Interviewer: Which surface of the target does this binder cover?

Designer: A row of neighbouring strands and their adjoining loops on chondroadherin from teleost fish. The surface is rich in aromatic side chains, with charged residues around its edges. All structures and binding effects here are predicted by computation, not measured in a laboratory.

Interviewer: The target sequence is: KITLHVCILLGLPGVQSQCPSPCHCHGDLQHVICDGVGLKKIPQVSEATRLLNLQRNNLGTVPSMAFSESKGLVSLHMQHCQIREIESQAFKGLKKLVYLYLSNNKISTIKSGAFEDLNMLTYLYLEGNQLSELTKGLFSPMINLFVLQLNNNRLRELQPGTFAGAKDLRWLHMSGNELTTLHPGSLDEVENLAILHLDRNRLSAYPSAAMSKLRVVEELTLGKNPMRTIPDNAFQSFGRYMEKLHLDDMGLEKLSADAFNGVTALKFLYLDNNNLKSLPSTMQLNVDTNMTLFNNPWTCSCQLAPLRKWMDSRQNETDAICESPPPQKGIQIRKSTAFKRCKSEKNNKGKKTKKSRTGRRQ

The starting minibinder, our first baseline, is: MSERERRLKELRHRLAEIEYRRSGDDEEFVERFKELVEEFRDVVGDDEATVVEIFAERSGVPEAREVVLRLRKFVESKQ

The two are predicted to dock like this:
Amino acid sequence: KITLHVCILLGLPGVQSQCPSPCHCHGDLQHVICDGVGLKKIPQVSEATRLLNLQRNNLGTVPSMAFSESKGLVSLHMQHCQIREIESQAFKGLKKLVYLYLSNNKISTIKSGAFEDLNMLTYLYLEGNQLSELTKGLFSPMINLFVLQLNNNRLRELQPGTFAGAKDLRWLHMSGNELTTLHPGSLDEVENLAILHLDRNRLSAYPSAAMSKLRVVEELTLGKNPMRTIPDNAFQSFGRYMEKLHLDDMGLEKLSADAFNGVTALKFLYLDNNNLKSLPSTMQLNVDTNMTLFNNPWTCSCQLAPLRKWMDSRQNETDAICESPPPQKGIQIRKSTAFKRCKSEKNNKGKKTKKSRTGRRQ
Amino acid sequence: MSERERRLKELRHRLAEIEYRRSGDDEEFVERFKELVEEFRDVVGDDEATVVEIFAERSGVPEAREVVLRLRKFVESKQ
Repeated sequence: KITLHVCILLGLPGVQSQCPSPCHCHGDLQHVICDGVGLKKIPQVSEATRLLNLQRNNLGTVPSMAFSESKGLVSLHMQHCQIREIESQAFKGLKKLVYLYLSNNKISTIKSGAFEDLNMLTYLYLEGNQLSELTKGLFSPMINLFVLQLNNNRLRELQPGTFAGAKDLRWLHMSGNELTTLHPGSLDEVENLAILHLDRNRLSAYPSAAMSKLRVVEELTLGKNPMRTIPDNAFQSFGRYMEKLHLDDMGLEKLSADAFNGVTALKFLYLDNNNLKSLPSTMQLNVDTNMTLFNNPWTCSCQLAPLRKWMDSRQNETDAICESPPPQKGIQIRKSTAFKRCKSEKNNKGKKTKKSRTGRRQ
Repeated sequence: MSERERRLKELRHRLAEIEYRRSGDDEEFVERFKELVEEFRDVVGDDEATVVEIFAERSGVPEAREVVLRLRKFVESKQ
């Protein structure tokens, strides 16, 4: 009685200063671990708690003001909690939160204002949910967000302004969605992205306008999108920094002549499992670049001679096989005889070709 | 934004950089982690020590725990 009265008058946290009974607590309640303990509701914890682990409980919803007494939280773990909806102001008051894990739930709805107060949030894990859209202004409080995982959701498009507020975002993972469209301007506010994963989506064209403000991308994954061509200058605004580019399994038929303009730092290029017959004659093939080329219908003719020369200079074990012309079909590009009569464009201009003289091979 | 706040933001980002660029060599990871923590320890309080501790736990490298223990001892000595 006196104890409760004193707590109210002085604002002391009386009841909230205890470890919730099904949970395990460490460090004078700084760590509260409730992993798989059968919770149906989010427990009350005090301002002393820095880490709250609620993994593998059946929470269903993150209600408004769910953490109003838990202002000291730095890390919050809610993976595998059967969450379907996050209410407005669900995380209000969590001004110190740096890590938020919401992976592998059933989240289809994140209400407007759900992430209010999360100005310190640096890592947000939302992968493995059922999101089909991102509410306007959702990330606006997150001025410190650096890592965003949205892979394996059901997102269909990105609108301009989607990432408003998240200027420092560095790693954006959106693999395994249903993206058909990145509208112009949709990535303009996240120019500092170093990692952009867009593989396993439905992009039928390279989204040049959406990509135009990206400046420092080091790794771009586009594999497993139905993208038949890569246009001129596709990577130019960030090409001097790009070290890894995945263009595998896209139904890719053509790389435009200047597709790789500005791409000067590439260490890994994945072109396997496409419909490529050749590479652009203007493409610079660096001996230090590792390429995957298998499962393409390569035409082994002089147009492909620069690739053969690159293979020879590396003595690598690339498994790229000729599909044409018929005498070369099934033969490894490295072993094909189709390149014996090839001449450089300079040599062709300075000498009569064998055709013009005799038709005899030399 | 205060100078302390700016440096703490840098710490969080550089921790993420160490994680991204990790080669699989645990000794190299611990050395880079240790160097970073030493560089920023003058601005680290209890909250920031928790951030560093969680980073070390996520790494799965037991030797990283010693870096955290030394950091917490330093932070306590300033109080």

What does Glu57His do in the binder's helix 3?

Designer: Predicted affinity decreases sharply. Glu57 only grazes target His31, whereas the histidine settles against target Arg50, Leu51, Val74 and Tyr99 and hydrogen-bonds to Ser75. But the binder shifts, its Arg12 losing a hydrogen bond to target Thr122 and its Asp47 a salt bridge to target Lys96. The new contacts apparently cost the overall fit.

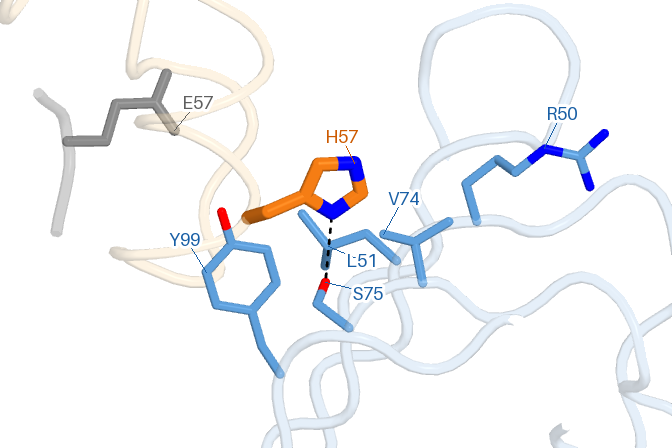
Glu57His beside target Arg50, Leu51, Val74, Ser75 and Tyr99, with the old side chain gray, the new one orange and target residues blue. Throughout, dashed lines are the polar contacts of just the one model drawn; a bond that most other predictions lack is treated as absent in the text.

Interviewer: And Ile54Lys, on the same helix?

Designer: It is predicted to be very harmful. Isoleucine rests against target Leu51, Ser75 and Tyr99; with lysine, no reliable binding arrangement emerges. Burying a long, charged side chain there is probably costly.

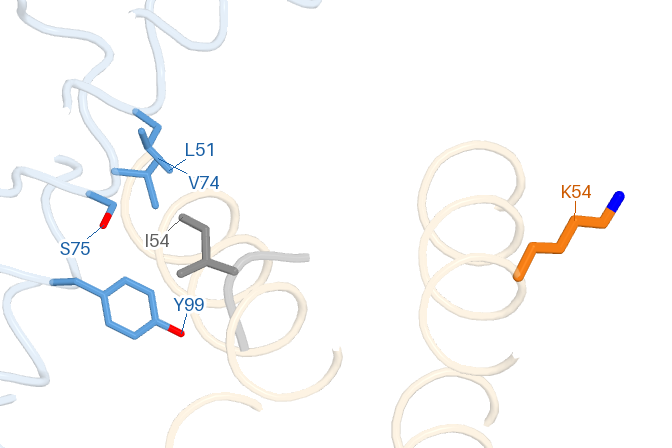
Ile54Lys with target Leu51, Val74, Ser75 and Tyr99.

Interviewer: What about Tyr20Arg in helix 1, Gly24Pro in a loop and Asp47Glu in helix 3?

Designer: Predicted binding is greatly reduced, and the binder's placement becomes uncertain. In the baseline, Tyr20 lies against target Trp171 and Ile195, Asp47 pairs with target Arg50 and Lys96, and Gly24 makes no lasting contact. No single replacement can be blamed.

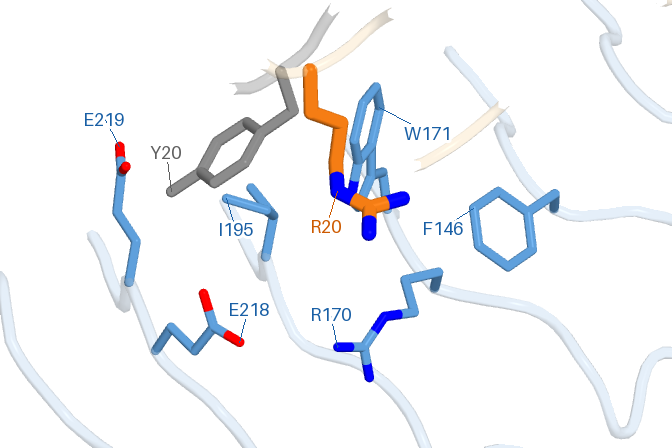
Tyr20Arg near target Arg170, Trp171, Ile195 and Glu219.

Interviewer: Suppose Tyr20Arg comes with Val51Arg and Arg58Ala instead?

Designer: That design is predicted to diminish binding severely, leaving no dependable pose. On helix 3, Val51 normally covers target Val98 and Tyr99, while Arg58 hydrogen-bonds to target Tyr101 and Tyr125. Alanine cannot make those side-chain bonds, and the new arginines may suit their hydrophobic surroundings poorly.

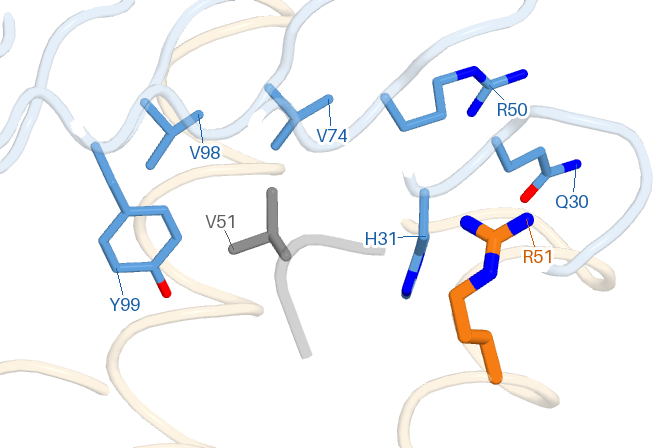
Val51Arg near target Arg50, Val74, Val98 and Tyr99.

Interviewer: How does His13Gln fare in helix 1?

Designer: Predicted affinity increases, and this becomes the baseline. Histidine touches target Phe146 and Asp168, while glutamine keeps only Phe146. Elsewhere, binder Arg58 gains contact with target Tyr123. The flexible amide may fit more easily than a ring, though the contacts don't clearly explain the gain.

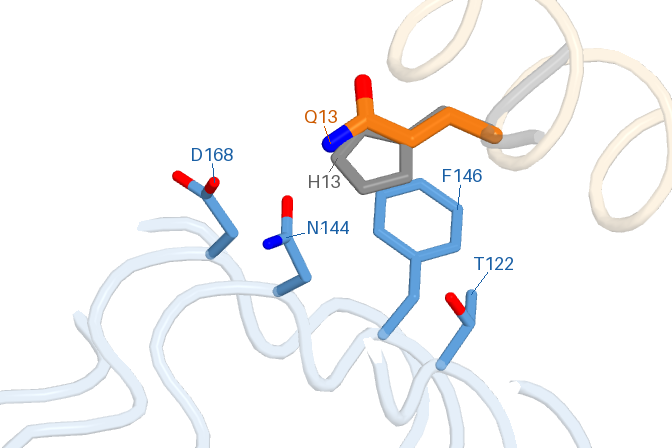
His13Gln with target Thr122, Asn144, Phe146 and Asp168.

Interviewer: What happens with Tyr20Arg, Ile54Ser and Arg58Lys?

Designer: Predicted affinity decreases steeply, and the complex cannot be modelled with confidence. Serine offers target Leu51 and Tyr99 less nonpolar surface than isoleucine, and lysine lacks arginine's flat end for lying against tyrosines. Tyr20Arg is a recurring suspect, but it never appears alone.

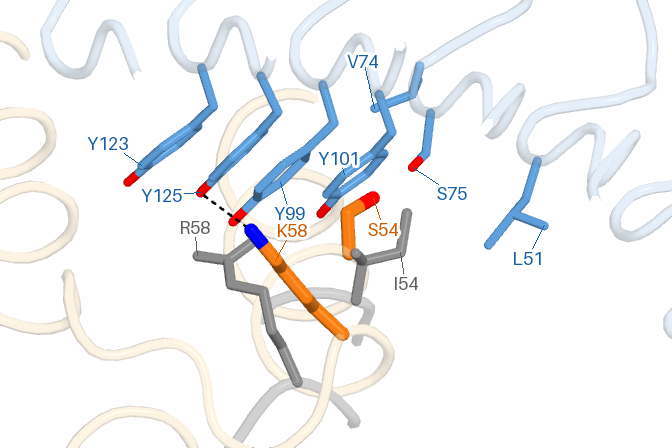
Ile54Ser and Arg58Lys with target Leu51, Ser75, Tyr99, Tyr101 and Tyr123.

Interviewer: And Tyr20Met with Ile54Thr?

Designer: The pair is predicted to boost binding, and both join the baseline. Met20 keeps tyrosine's contacts with target Trp171 and Ile195 and adds Arg170. Thr54 gives up target Leu51 but stays against Tyr99, reaches Tyr101 and hydrogen-bonds to Ser75. Binder Glu17 also gains a salt bridge to target Arg170, and binder Glu19 meets target Trp171, although some packing elsewhere is lost. Threonine plausibly suits its site by combining isoleucine's branching with a hydroxyl, but either replacement could account for the gain.

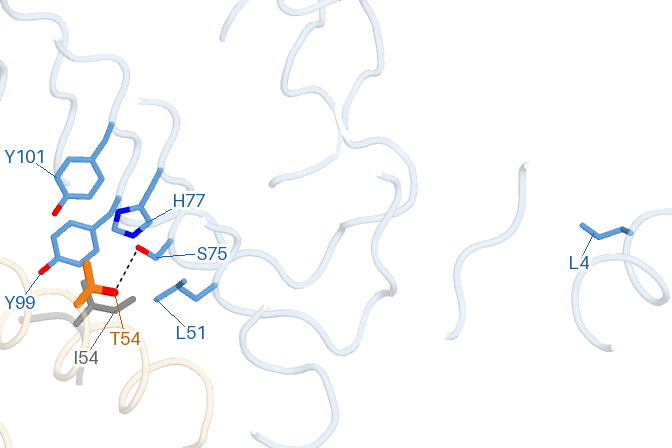
Ile54Thr with target Leu51, Ser75, Tyr99 and Tyr101.

Interviewer: What comes of Lys9Gln, Glu17Tyr and Val51Met?

Designer: Together they are predicted to be highly harmful, and no convincing pose remains. The helix 1 replacements remove the charges that pair Lys9 with target Asp168 and Glu17 with target Arg170. Methionine may also crowd valine's place against target Val98 and Tyr99.

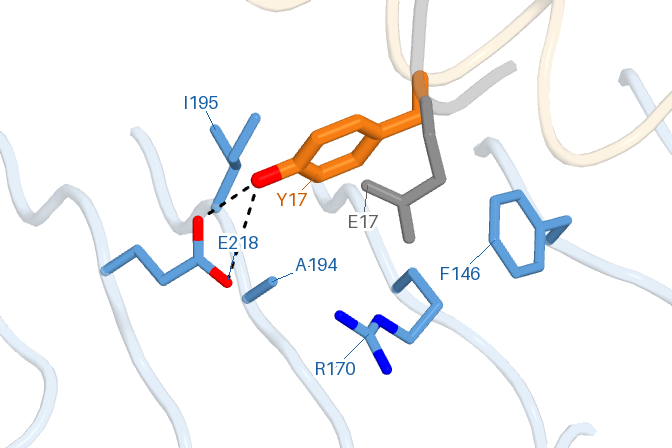
Glu17Tyr near target Phe146, Arg170, Ile195 and Glu218.

Interviewer: How about Arg58His, with Leu69Glu and Arg70Glu in helix 4?

Designer: Predicted binding is improved, making this the baseline. Arg58 lies against target Tyr101 and Tyr125, hydrogen-bonding to the latter; histidine stays against Tyr125 and bonds to Tyr101 instead. Binder positions 69 and 70 have no persistent target contact before or after. They make the binder more negative, which might contribute, so histidine cannot take sole credit.

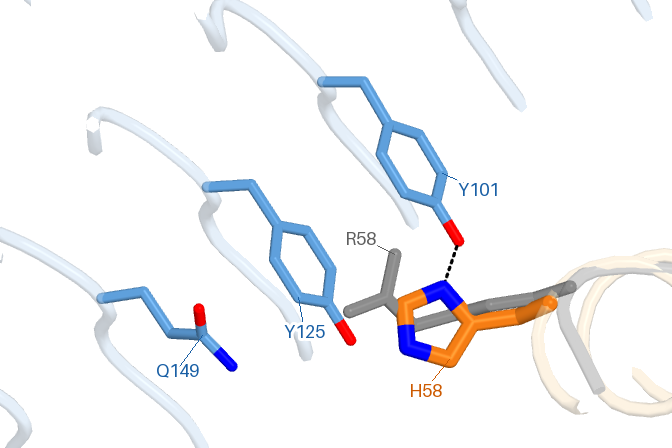
Arg58His with target Tyr101, Tyr125 and Gln149.

Interviewer: What do Gln13Val, Phe55Met and Arg72Ala do?

Designer: They are predicted to diminish binding. Val13 still touches target Phe146, and Met55 in helix 3 meets target Tyr123 where phenylalanine only skims Tyr99. However, Ala72 in helix 4 loses arginine's hydrogen bond to target His31. Binder Glu17 and Met20 also let go of target Arg170, and binder Glu19 of target Trp171. Those losses may outweigh the new packing.

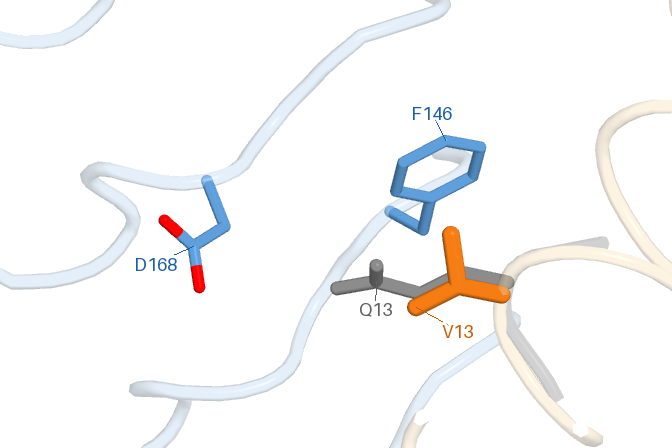
Gln13Val with target Phe146 and Asp168.

Interviewer: And Asp47Glu by itself?

Designer: Predicted binding is essentially unchanged, so the baseline keeps aspartate. Glutamate preserves the salt bridges to target Arg50 and Lys96 and adds packing against both, while binder Arg12 loses its hydrogen bond to target Thr122. Negative charge seems to matter more than length here.

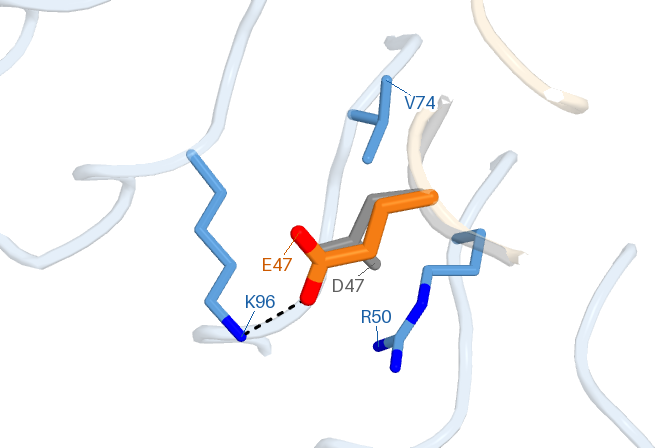
Asp47Glu with target Arg50, Val74 and Lys96.

Interviewer: What if Thr50Val in helix 3 accompanies the reversal His58Arg?

Designer: That is predicted to be harmless, without a clear benefit, and the baseline stands. Valine, shaped like threonine, touches the same target residues, Arg50, Leu51 and Val74. Arg58 moves the hydrogen bond from target Tyr101 back to Tyr125, and binder Glu53 gains one to target His31. Either residue seems workable at position 58, unless the replacements offset each other.

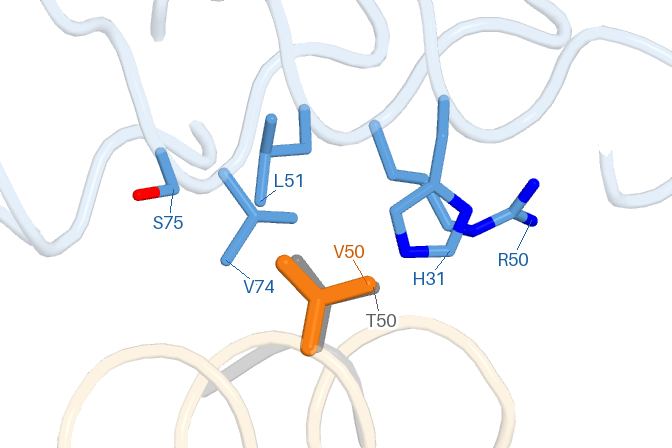
Thr50Val with target His31, Arg50, Leu51 and Val74.

Interviewer: What about Arg12Gly and Leu15Ile in helix 1, with Asp46Leu in helix 3?

Designer: Predicted affinity decreases greatly. Glycine retains the backbone hydrogen bond to target Tyr123 but loses arginine's contact with Val98 and bond to Thr122, and it may loosen the helix. Leu46 touches target Gln30 without aspartate's hydrogen bond, while binder position 15 remains peripheral. New contacts from binder Glu5 and Leu8 to target Met120 apparently don't compensate.

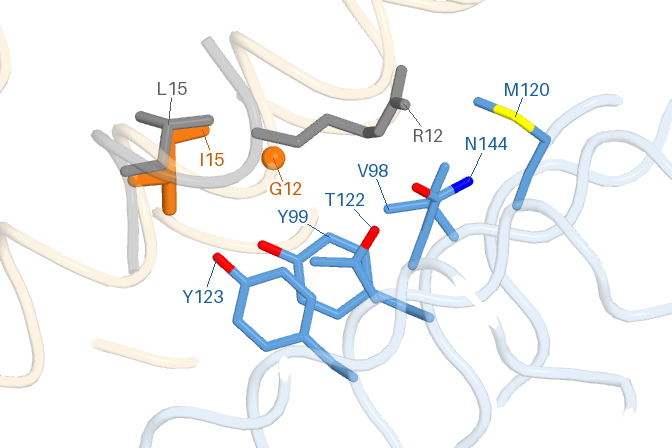
Arg12Gly and Leu15Ile with target Val98, Tyr99, Thr122 and Tyr123.

Interviewer: Which design is best overall?

Designer: The one carrying His13Gln, Tyr20Met, Ile54Thr, Arg58His, Leu69Glu and Arg70Glu. Its predicted binding is greatly improved over the start, with a confidently modelled interface.

Its sequence is: MSERERRLKELRQRLAEIEMRRSGDDEEFVERFKELVEEFRDVVGDDEATVVETFAEHSGVPEAREVVEELRKFVESKQ

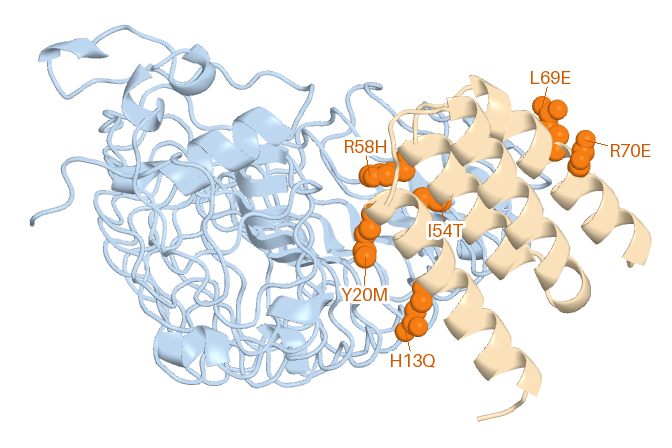
The whole final complex, with the target pale blue, the binder pale orange and side chains that differ from the start as orange spheres.

Interviewer: So what does this target want from a binder?

Designer: The predictions favor two helices laying mostly uncharged side chains across the aromatic surface, flanked by salt bridges. On helix 1, that means Gln13 and Ala16 against target Phe146, a flexible, hydrophobic Met20 against target Trp171 and Ile195, and Arg12 reaching target Thr122. Binder Lys9, Glu17 and Arg21 complement target Asp168, Arg170 and Glu218, respectively.

On helix 3, they favor a hydrogen-bonding Asp46, either acidic residue at 47, compact branched side chains at 50, 51 and 54, and histidine or arginine at 58 to bond with the target's tyrosines.

They disfavor lysine at binder position 54 and histidine at 57. Less certainly, because these replacements only come in combinations, they argue against arginine at 20 or 51, glycine at 12, and removing the charges at 9 and 17.